Nanobody variants against a Paenibacillus DUF1877 family protein

An aspartate, next to a tryptophan in sequence, lies amid the helical surface where this nanobody is modelled to sit on its target, a DUF1877 family protein from Paenibacillus. Around it, glutamates mix with nonpolar side chains. All structures and binding changes described here are computed predictions, not experimental observations.

Target sequence: MKIYRLDELEGSCYIEVLPGPYRNRCWNVDSIYMDEETFGYLESAVEKEYEPYDHYAFNELDAERWRRIVNRLEETLIFLKGRPQAEELKEHIGFIFTSSETDFIEALEENMDQLIRLMQEFVDWIAFQLQNHKVISILGI

Starting nanobody: QLQLVESGGGLVQAGGSMRLSCAASRNIENVSVGWHRQAPGKQRELVAKIIYILTFAADSVKGRFTISRDNTKNTVYLQMNSLKVEDTAVYYCAAEIGFGLEEYWGQGTQVTVSS

Modelled complex:
């Protein structure tokens, strides 16, 4: 469960999060990347604040959308830090593959700690990029 | 090292306003800073957070409390309006570096809201 940079990628499908609007190419050096399962944990927050969101498309979201998404992620962080029971998780985070929930719950405390750190890193990166960008794009599979 | 000093707490009547200050020993422009509170017998909870240009306020204080930063003074503020007795707590300023790898806390300031 990790946020990658371009030079860390190894031949699998990644969601790209790009500072600014789509530039007519993928694999931008200033983007961050997550695999589908990892980004899936965050996707509920995106979908709730940007209804046109499509996992398989290129999505351009403005700063107001991102502010609302970050607010939801901060509430999710508060929830996770409260050490919820496994059955409560799917109301707050996404499990994109059939095995994703079962695999997460199998090592619940470790995965919850990793997800908390991931969400903190993501929120920090978004806030940093919004200083110089009015749009941050999510480039899907 | 980073040192944080809270000030501005005290006694206030319900419905009143108060502003807390958190003075930092160095530049905090690129540092995530939050206000937390702990009421007697309760766990410490996040109240508000500022990170670059983004701010967050917990649901219990949303619309009443506003966090802001003055980078020229290395100071973060918590403006508290429409205060309720339930807001009575010790308020702590905290800074996070490295996504929570390093945390720095002030000593706290008491806020007491009387009916």
């Amino acid at each position: 469960m990790k946020i990658y940079r371009l030079d860390e990628l190894e031949g699998s499908c990644y969601i790209e999060v790009l500072p600014g609007p789509y530039r007519n190419r993928c694999w931008n050096v200033d983007s961050i990347y997550m695999d589908e399962e990892t980004f899936g944990y965050l996707e509920s927050a995106v979908e709730k604040e940007y209804e046109p969101y499509d996992h398989y498309a290129f999505n351009e979201l403005d700063a107001e959308r991102w502010r609302r998404i970050v607010n939801r992620l901060e509430e999710t962080l508060i929830f996770l830090k409260g050490r919820p029971q496994a059955e409560e998780l799917k109301e707050h985070i996404g499990f994109i593959f059939t095995s994703s929930e079962t695999d997460f719950i199998e090592a619940l405390e470790e995965n919850m700690d990793q997800l908390i750190r991931l969400m903190q890193e993501f929120v920090d990166w978004i806030a940093f990029q919004l200083q110089n960008h009015k749009v941050i794009s999510i480039l899907g599979i | 090292q980073l040192q944080l000093v809270e000030s501005g707490g005290g006694l206030v009547q319900a419905g009143g306003s108060m502003r807390l200050s958190c003075a930092a020993s160095r530049n905090i422009e690129n540092v995530s800073v939050g206000w937390h509170r702990q009421a007697p017998g309760k766990q410490r909870e996040l109240v508000a957070k500022i990170i670059y240009i983004l701010t967050f306020a917990a649901d219990s204080v949303k619309g009443r409390f506003t966090i802001s930063r003055d980078n020229t003074k290395n100071t973060v503020y918590l403006q508290m309006n429409s205060l309720k007795v339930e807001d009575t707590a010790v308020y702590y300023c905290a800074a996070e570096i490295g996504f929570g790898l390093e945390e720095y806390w002030g000593q706290g300031t008491q806020v007491t809201v009387s009916s």

At the start, the binder's CDR2 loop spans two stretches of the target, Val70 to Ile78 and Asp124 to Gln131, while CDR3 lies along Arg117 to Asp124. All changes are made in the binder, and each variant is built on and compared with the current lead, initially the starting nanobody.

Leu54Val shortens a CDR2 side chain that touches target Val70, Ala127 and Leu130. Predicted affinity goes up, and the variant becomes the current lead. Valine keeps Val70 and Ala127 but gives up Leu130, and neighbouring binder Thr55 gains a backbone hydrogen bond to target Asn71. Binder Ile51 and Leu101 lose touch with target Asp124 and Arg117, respectively. The smaller side chain may let the loop settle into a better position for hydrogen bonding.

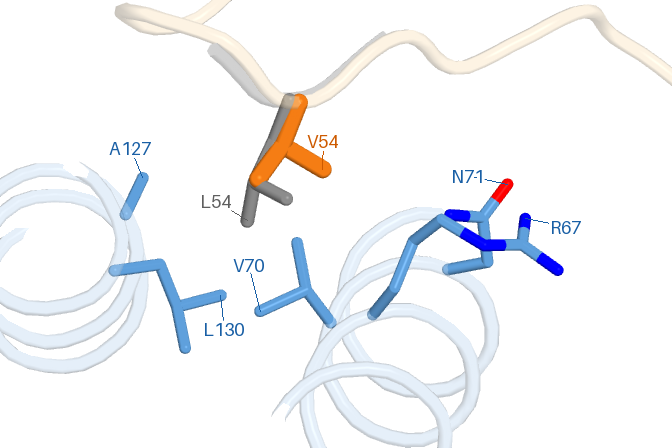
Leu54Val near target Val70, Asn71, Ala127 and Leu130, with the old side chain gray, the new one orange and target residues blue. Here and below, any dashes link polar atoms that lie close in one sampled model; the discussion ignores those that don't recur across predictions.

Tyr52Phe removes the hydroxyl from a CDR2 ring that rests on target Ala127, Phe128 and Gln131. Following this change, modelled binding is reduced, so tyrosine stays. Phenylalanine touches the same residues, while binder Ile51 regains target Asp124 and binder Phe99 leaves target Gln120. These contacts do not readily explain the loss, though the hydroxyl may suit the polar surroundings of Gln131.

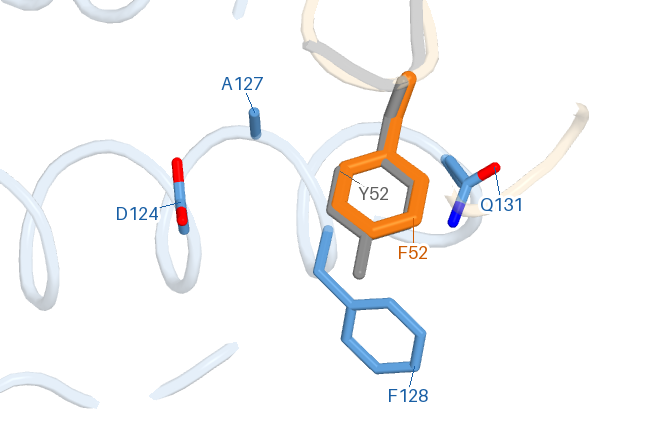
Tyr52Phe beside target Ala127, Phe128 and Gln131.

Glu96Arg reverses the charge of a CDR3 residue that only grazes target Lys81 and Gln120. With this change, the binder is expected to bind much as before, and the current lead stands. Arginine lies against Gln120 and forms a salt bridge with target Asp124, while binder Phe99 trades target Gln120 and Glu121 for Trp125 and Phe128. The rearrangement, or the cost of stripping water from the charges, may offset the new pairing.

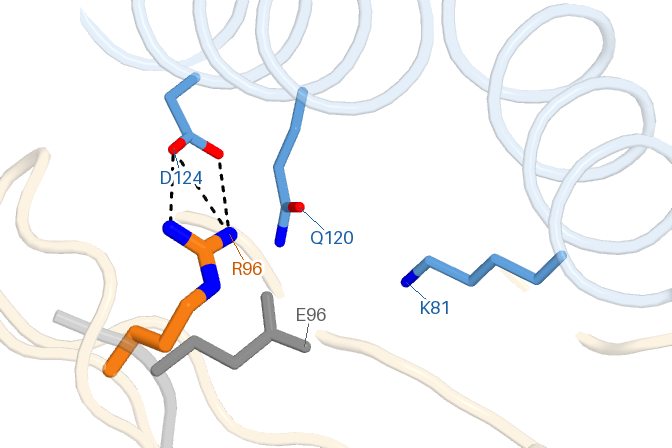
Glu96Arg with target Lys81, Gln120 and Asp124.

Phe56Ile replaces a CDR2 ring that covers target Asn71, Glu74, Glu75 and Ile78. According to the prediction, this variant binds far worse than the current lead, and it is dropped. Isoleucine reaches only Asn71 and Glu74. Binder Thr55 loses its hydrogen bond and binder Val54 shifts from target Val70 to Leu130, and a new salt bridge from binder Glu103 to target Lys81 does not compensate. A broad, flat ring probably spans successive helical turns in a way that a branched chain cannot.

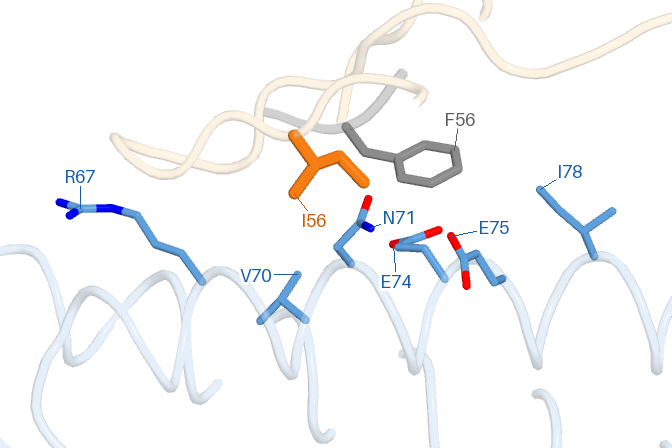
Phe56Ile against target Asn71, Glu74, Glu75 and Ile78.

Gly98Ala adds a methyl group at a CDR3 position with no lasting target contact. When it is introduced, the computed complex is about as tight as before, and the change is not kept. Alanine also stays clear of the target, suggesting that the loop simply has room for it.

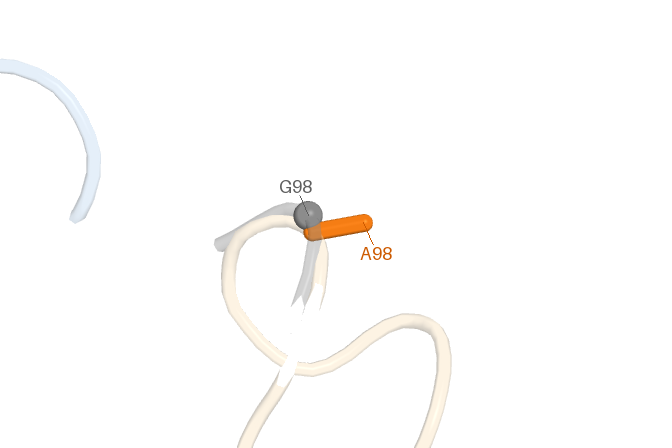
Gly98Ala, with no target residue near enough to draw.

Lys49Asn/Tyr52Gln/Phe56Tyr alters CDR2, where Lys49 forms a salt bridge with target Glu74, Tyr52 meets target Ala127, Phe128 and Gln131, and Phe56 covers the target from Asn71 to Ile78. The variant probably binds far worse, by the prediction, and is discarded. It cannot be placed reliably on the target, so its contacts are unknown. Losing the positive charge or the ring at 52 could hurt, as could the added hydroxyl at 56, but their effects cannot be separated.

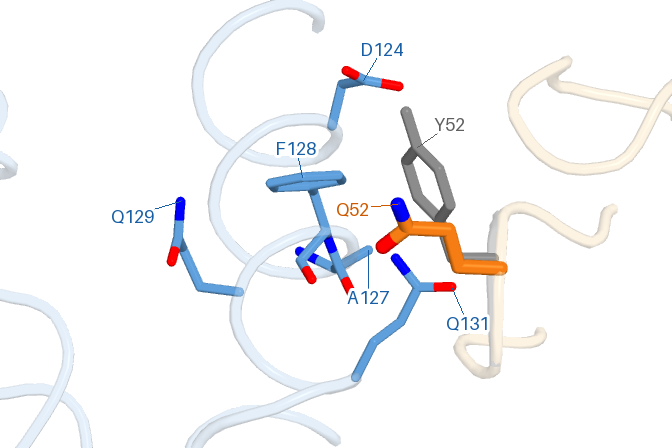
Tyr52Gln near target Ala127, Phe128 and Gln131, with the variant overlaid on the earlier design's pose.

Lys49Arg/Ile51Trp/Tyr52Val keeps a positive charge opposite target Glu74, enlarges the residue touching target Ala127, and shrinks the one lying on Ala127, Phe128 and Gln131. Predicted affinity falls sharply, leaving the current lead in place. No dependable binding arrangement emerges. Tryptophan may crowd the helix and valine may leave it uncovered, and retaining the charge at 49 is evidently not enough in this combination.

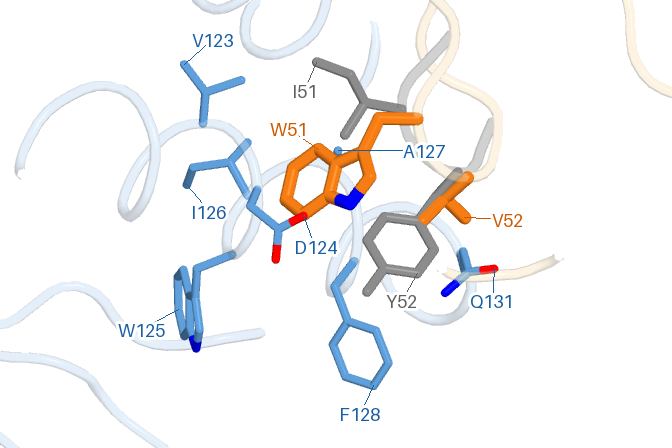
Ile51Trp and Tyr52Val superimposed on the earlier design's pose, near target Asp124, Ala127, Phe128 and Gln131.

Lys49His/Ile51Gly/Phe99Tyr changes the partners of target Glu74 and Ala127, along with the CDR3 ring that touches target Gln120, Glu121 and Asp124. Following these changes, computed binding is greatly reduced, and none is retained. The variant's position on the target is uncertain. Histidine, mostly uncharged at neutral pH, is a poor substitute in a salt bridge, and glycine removes packing surface, so either may contribute, as may the tyrosine.

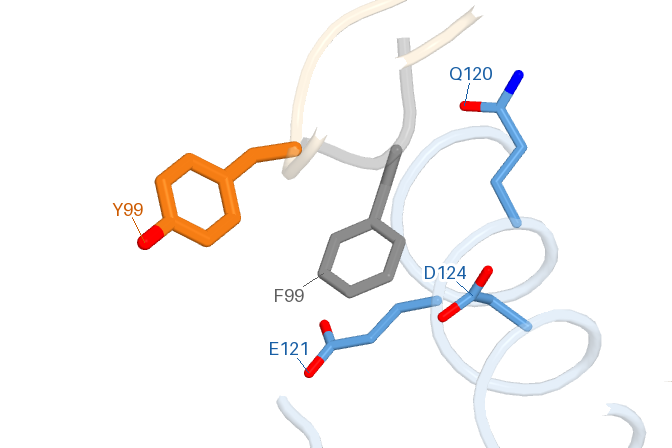
Phe99Tyr beside target Gln120, Glu121 and Asp124, shown in the earlier design's pose.

Lys49His/Tyr52Phe/Ile53His changes the lysine paired with target Glu74, the tyrosine on target Ala127, Phe128 and Gln131, and a CDR2 isoleucine on target Leu130 and Gln131. With these changes, the binder is expected to bind far less avidly, and the variant is set aside. There is no trustworthy model of its contacts. Tyr52Phe is unfavorable alone, and the histidines plausibly add to the cost by weakening a charge pair and a nonpolar contact.

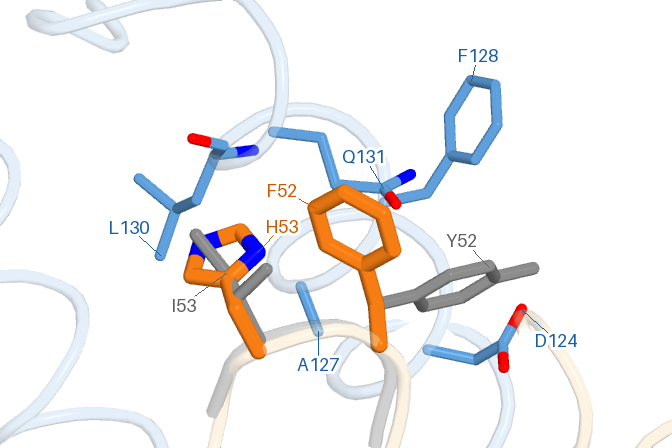
Tyr52Phe and Ile53His laid onto the earlier design's pose, with target Ala127, Phe128, Leu130 and Gln131.

Val54Tyr puts a large ring where valine touches target Val70 and Ala127. According to the prediction, the variant binds far worse than the current lead, so valine remains. The complex is too uncertain to yield contacts. Since valine also outperforms leucine here, the likely explanation is limited space between the loop and the target.

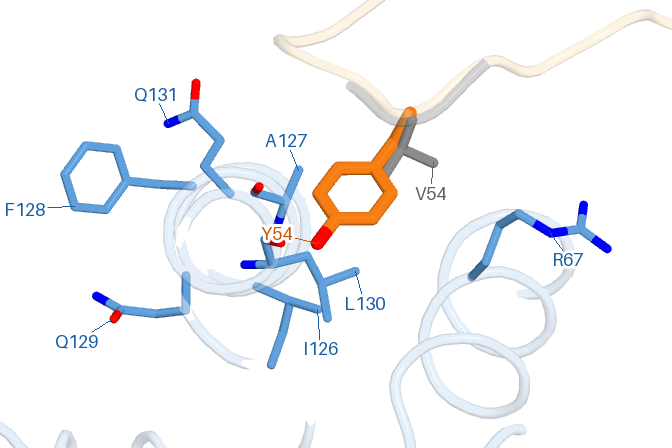
Val54Tyr overlaid on the earlier design's pose, near target Arg67, Ala127 and Leu130.

Ile51Leu/Glu96Arg/Gly98Ala reshapes the side chain on target Ala127, replaces the glutamate that skims target Lys81 and Gln120, and adds a methyl to the noncontacting glycine. When these are introduced, the modelled complex is tighter, and the variant becomes the current lead. Leu51 touches target Asp124 as well as Ala127, Arg96 lies on Gln120 and forms a salt bridge with Asp124, and Ala98 brushes the same aspartate. Binder Phe99 gains a backbone hydrogen bond to Asp124 and moves from target Gln120 and Glu121 onto Trp125. Binder Leu101 recovers target Arg117, while binder Ile53 lets go of target Gln131. Both CDR3 changes are neutral alone and Ile51Leu is untested alone, so the gain could come from the leucine or from cooperation around Asp124.

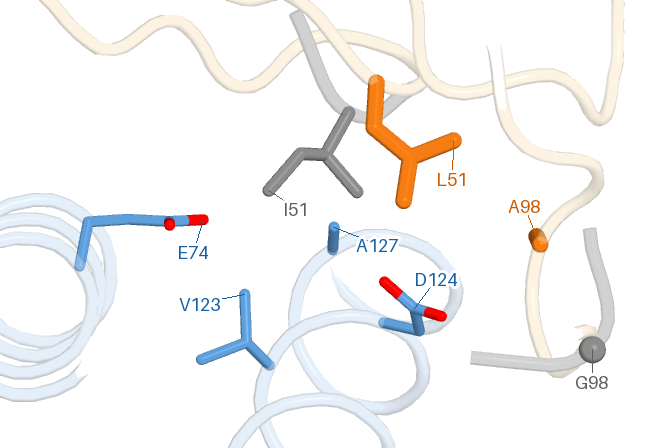
Ile51Leu and Gly98Ala with target Glu74, Val123, Asp124 and Ala127.

Val54Leu/Ala58Leu/Phe99Ser changes a valine now resting only on target Ala127, a CDR2 alanine grazing target Glu75, and the ring on target Asp124 and Trp125. The prediction is that this variant probably binds worse, and it is not carried forward. Leu54 reaches target Arg67, Val70, Ala127 and Leu130, and binder Ile53 regains target Gln131, but the hydrogen bond from binder Thr55 disappears. Leu58 makes no stable contact, and Ser99 keeps the backbone hydrogen bond without the ring's packing. Leucine at 54 again coincides with a missing Thr55 bond, although losing the ring could matter as much.

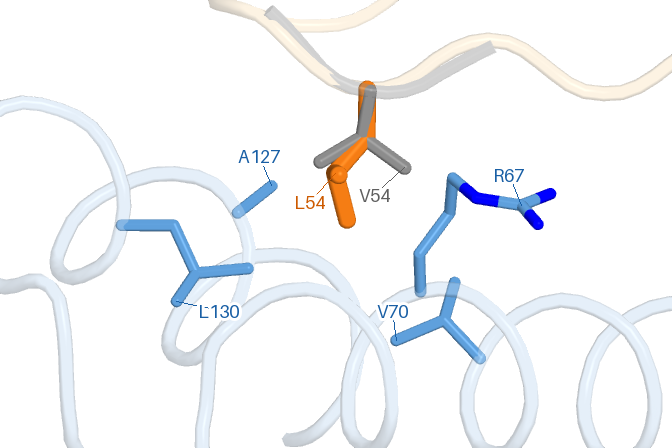
Val54Leu among target Arg67, Val70, Ala127 and Leu130.

Val31Tyr enlarges a CDR1 residue that has no persistent contact with the target. Predicted affinity stays about the same, and the current lead is kept. Tyrosine finds no partner either, presumably because this position lies outside the interface.

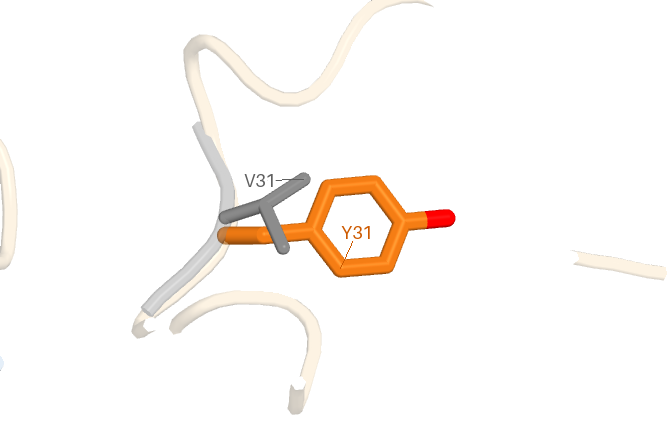
Val31Tyr, with no target residue close enough to show.

Ile97Glu puts a negative charge at a CDR3 position that does not engage the target. Following the change, modelled binding is essentially unaltered, and isoleucine stays. Glutamate makes no lasting contact, which may be why the acidic site tolerates it.

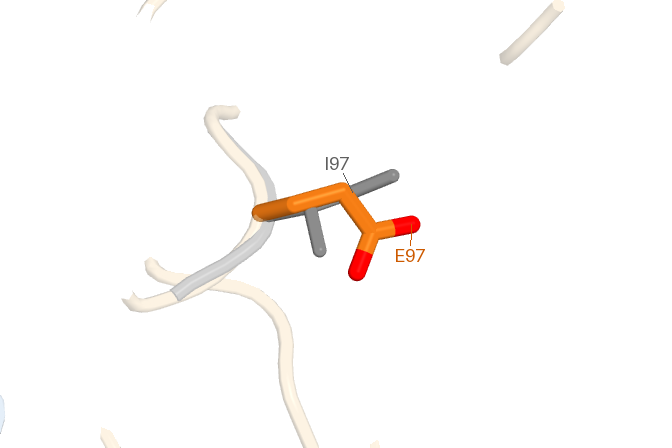
Ile97Glu, with no target residue within drawing range.

Glu29Ile/Ser32Ala/Ala57Tyr changes two noncontacting CDR1 residues and a CDR2 alanine that lightly touches target Asn71 and Glu75. With these changes, the binder is predicted to bind about as before, and they are not adopted. Ile29 and Ala32 remain out of contact, and Tyr57 only brushes Asn71, so its ring seems to add little buried surface.

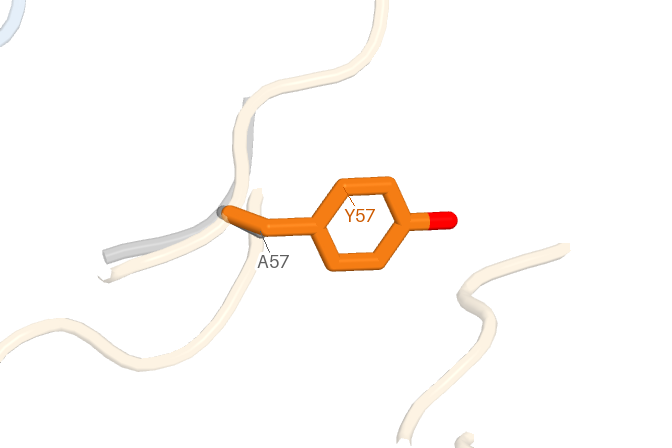
Ala57Tyr, with no target residue near enough to be included.

Arg96Asn shortens and neutralizes the residue that lies on target Gln120 and pairs with target Asp124. According to the prediction, this variant binds far worse than the current lead, so arginine is retained. Asparagine loses hold of the target, and both the hydrogen bond from binder Phe99 to Asp124 and the contact of binder Leu101 with target Arg117 vanish. Binder Asp59 gains a backbone hydrogen bond to target Glu75, and Phe99 regains target Glu121, without making up the loss. Arginine brings no gain when added alone earlier, but alongside Leu51 and Ala98 it appears to hold CDR3 in place.

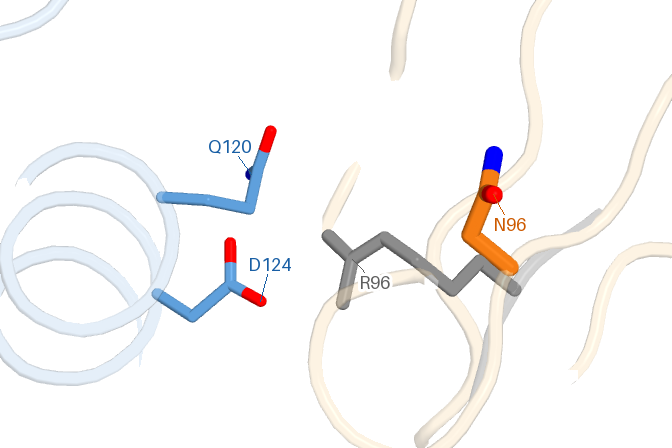
Arg96Asn opposite target Gln120 and Asp124.

The best design overall carries Ile51Leu/Leu54Val/Glu96Arg/Gly98Ala. It is predicted to bind far better than the starting nanobody, and its interface is modelled with confidence.

Final sequence: QLQLVESGGGLVQAGGSMRLSCAASRNIENVSVGWHRQAPGKQRELVAKILYIVTFAADSVKGRFTISRDNTKNTVYLQMNSLKVEDTAVYYCAARIAFGLEEYWGQGTQVTVSS

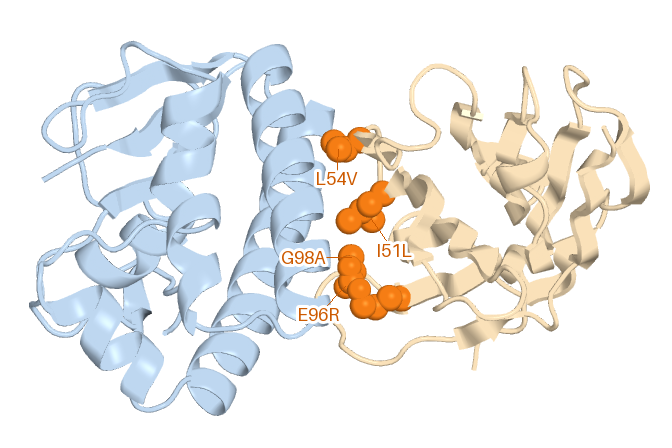
The whole final complex, with the target pale blue, the binder pale orange and the side chains that differ from the start as orange spheres.

Against this target, the predictions favor a binder that surrounds target Asp124, with arginine at 96 for the salt bridge, leucine at 51 and alanine at 98 alongside it, and a backbone hydrogen bond from position 99, where phenylalanine also rests on target Trp125. The support is for this arrangement as a group, with the clearest individual evidence for the arginine.

In CDR2 they favor tyrosine at 52 over target Ala127, Phe128 and Gln131, a compact valine at 54 that seems to let Thr55 bond to target Asn71, and phenylalanine at 56 across the helix from Asn71 to Ile78. Lysine at 49 looks worth keeping opposite target Glu74, although it is only ever replaced together with other residues. The changes tried in CDR1 and at 57 and 97 make little predicted difference. The things to avoid are extra bulk at 54, loss of the hydroxyl at 52 or the ring at 56, a short neutral residue in place of Arg96, and simultaneous replacement of several contacting CDR2 residues.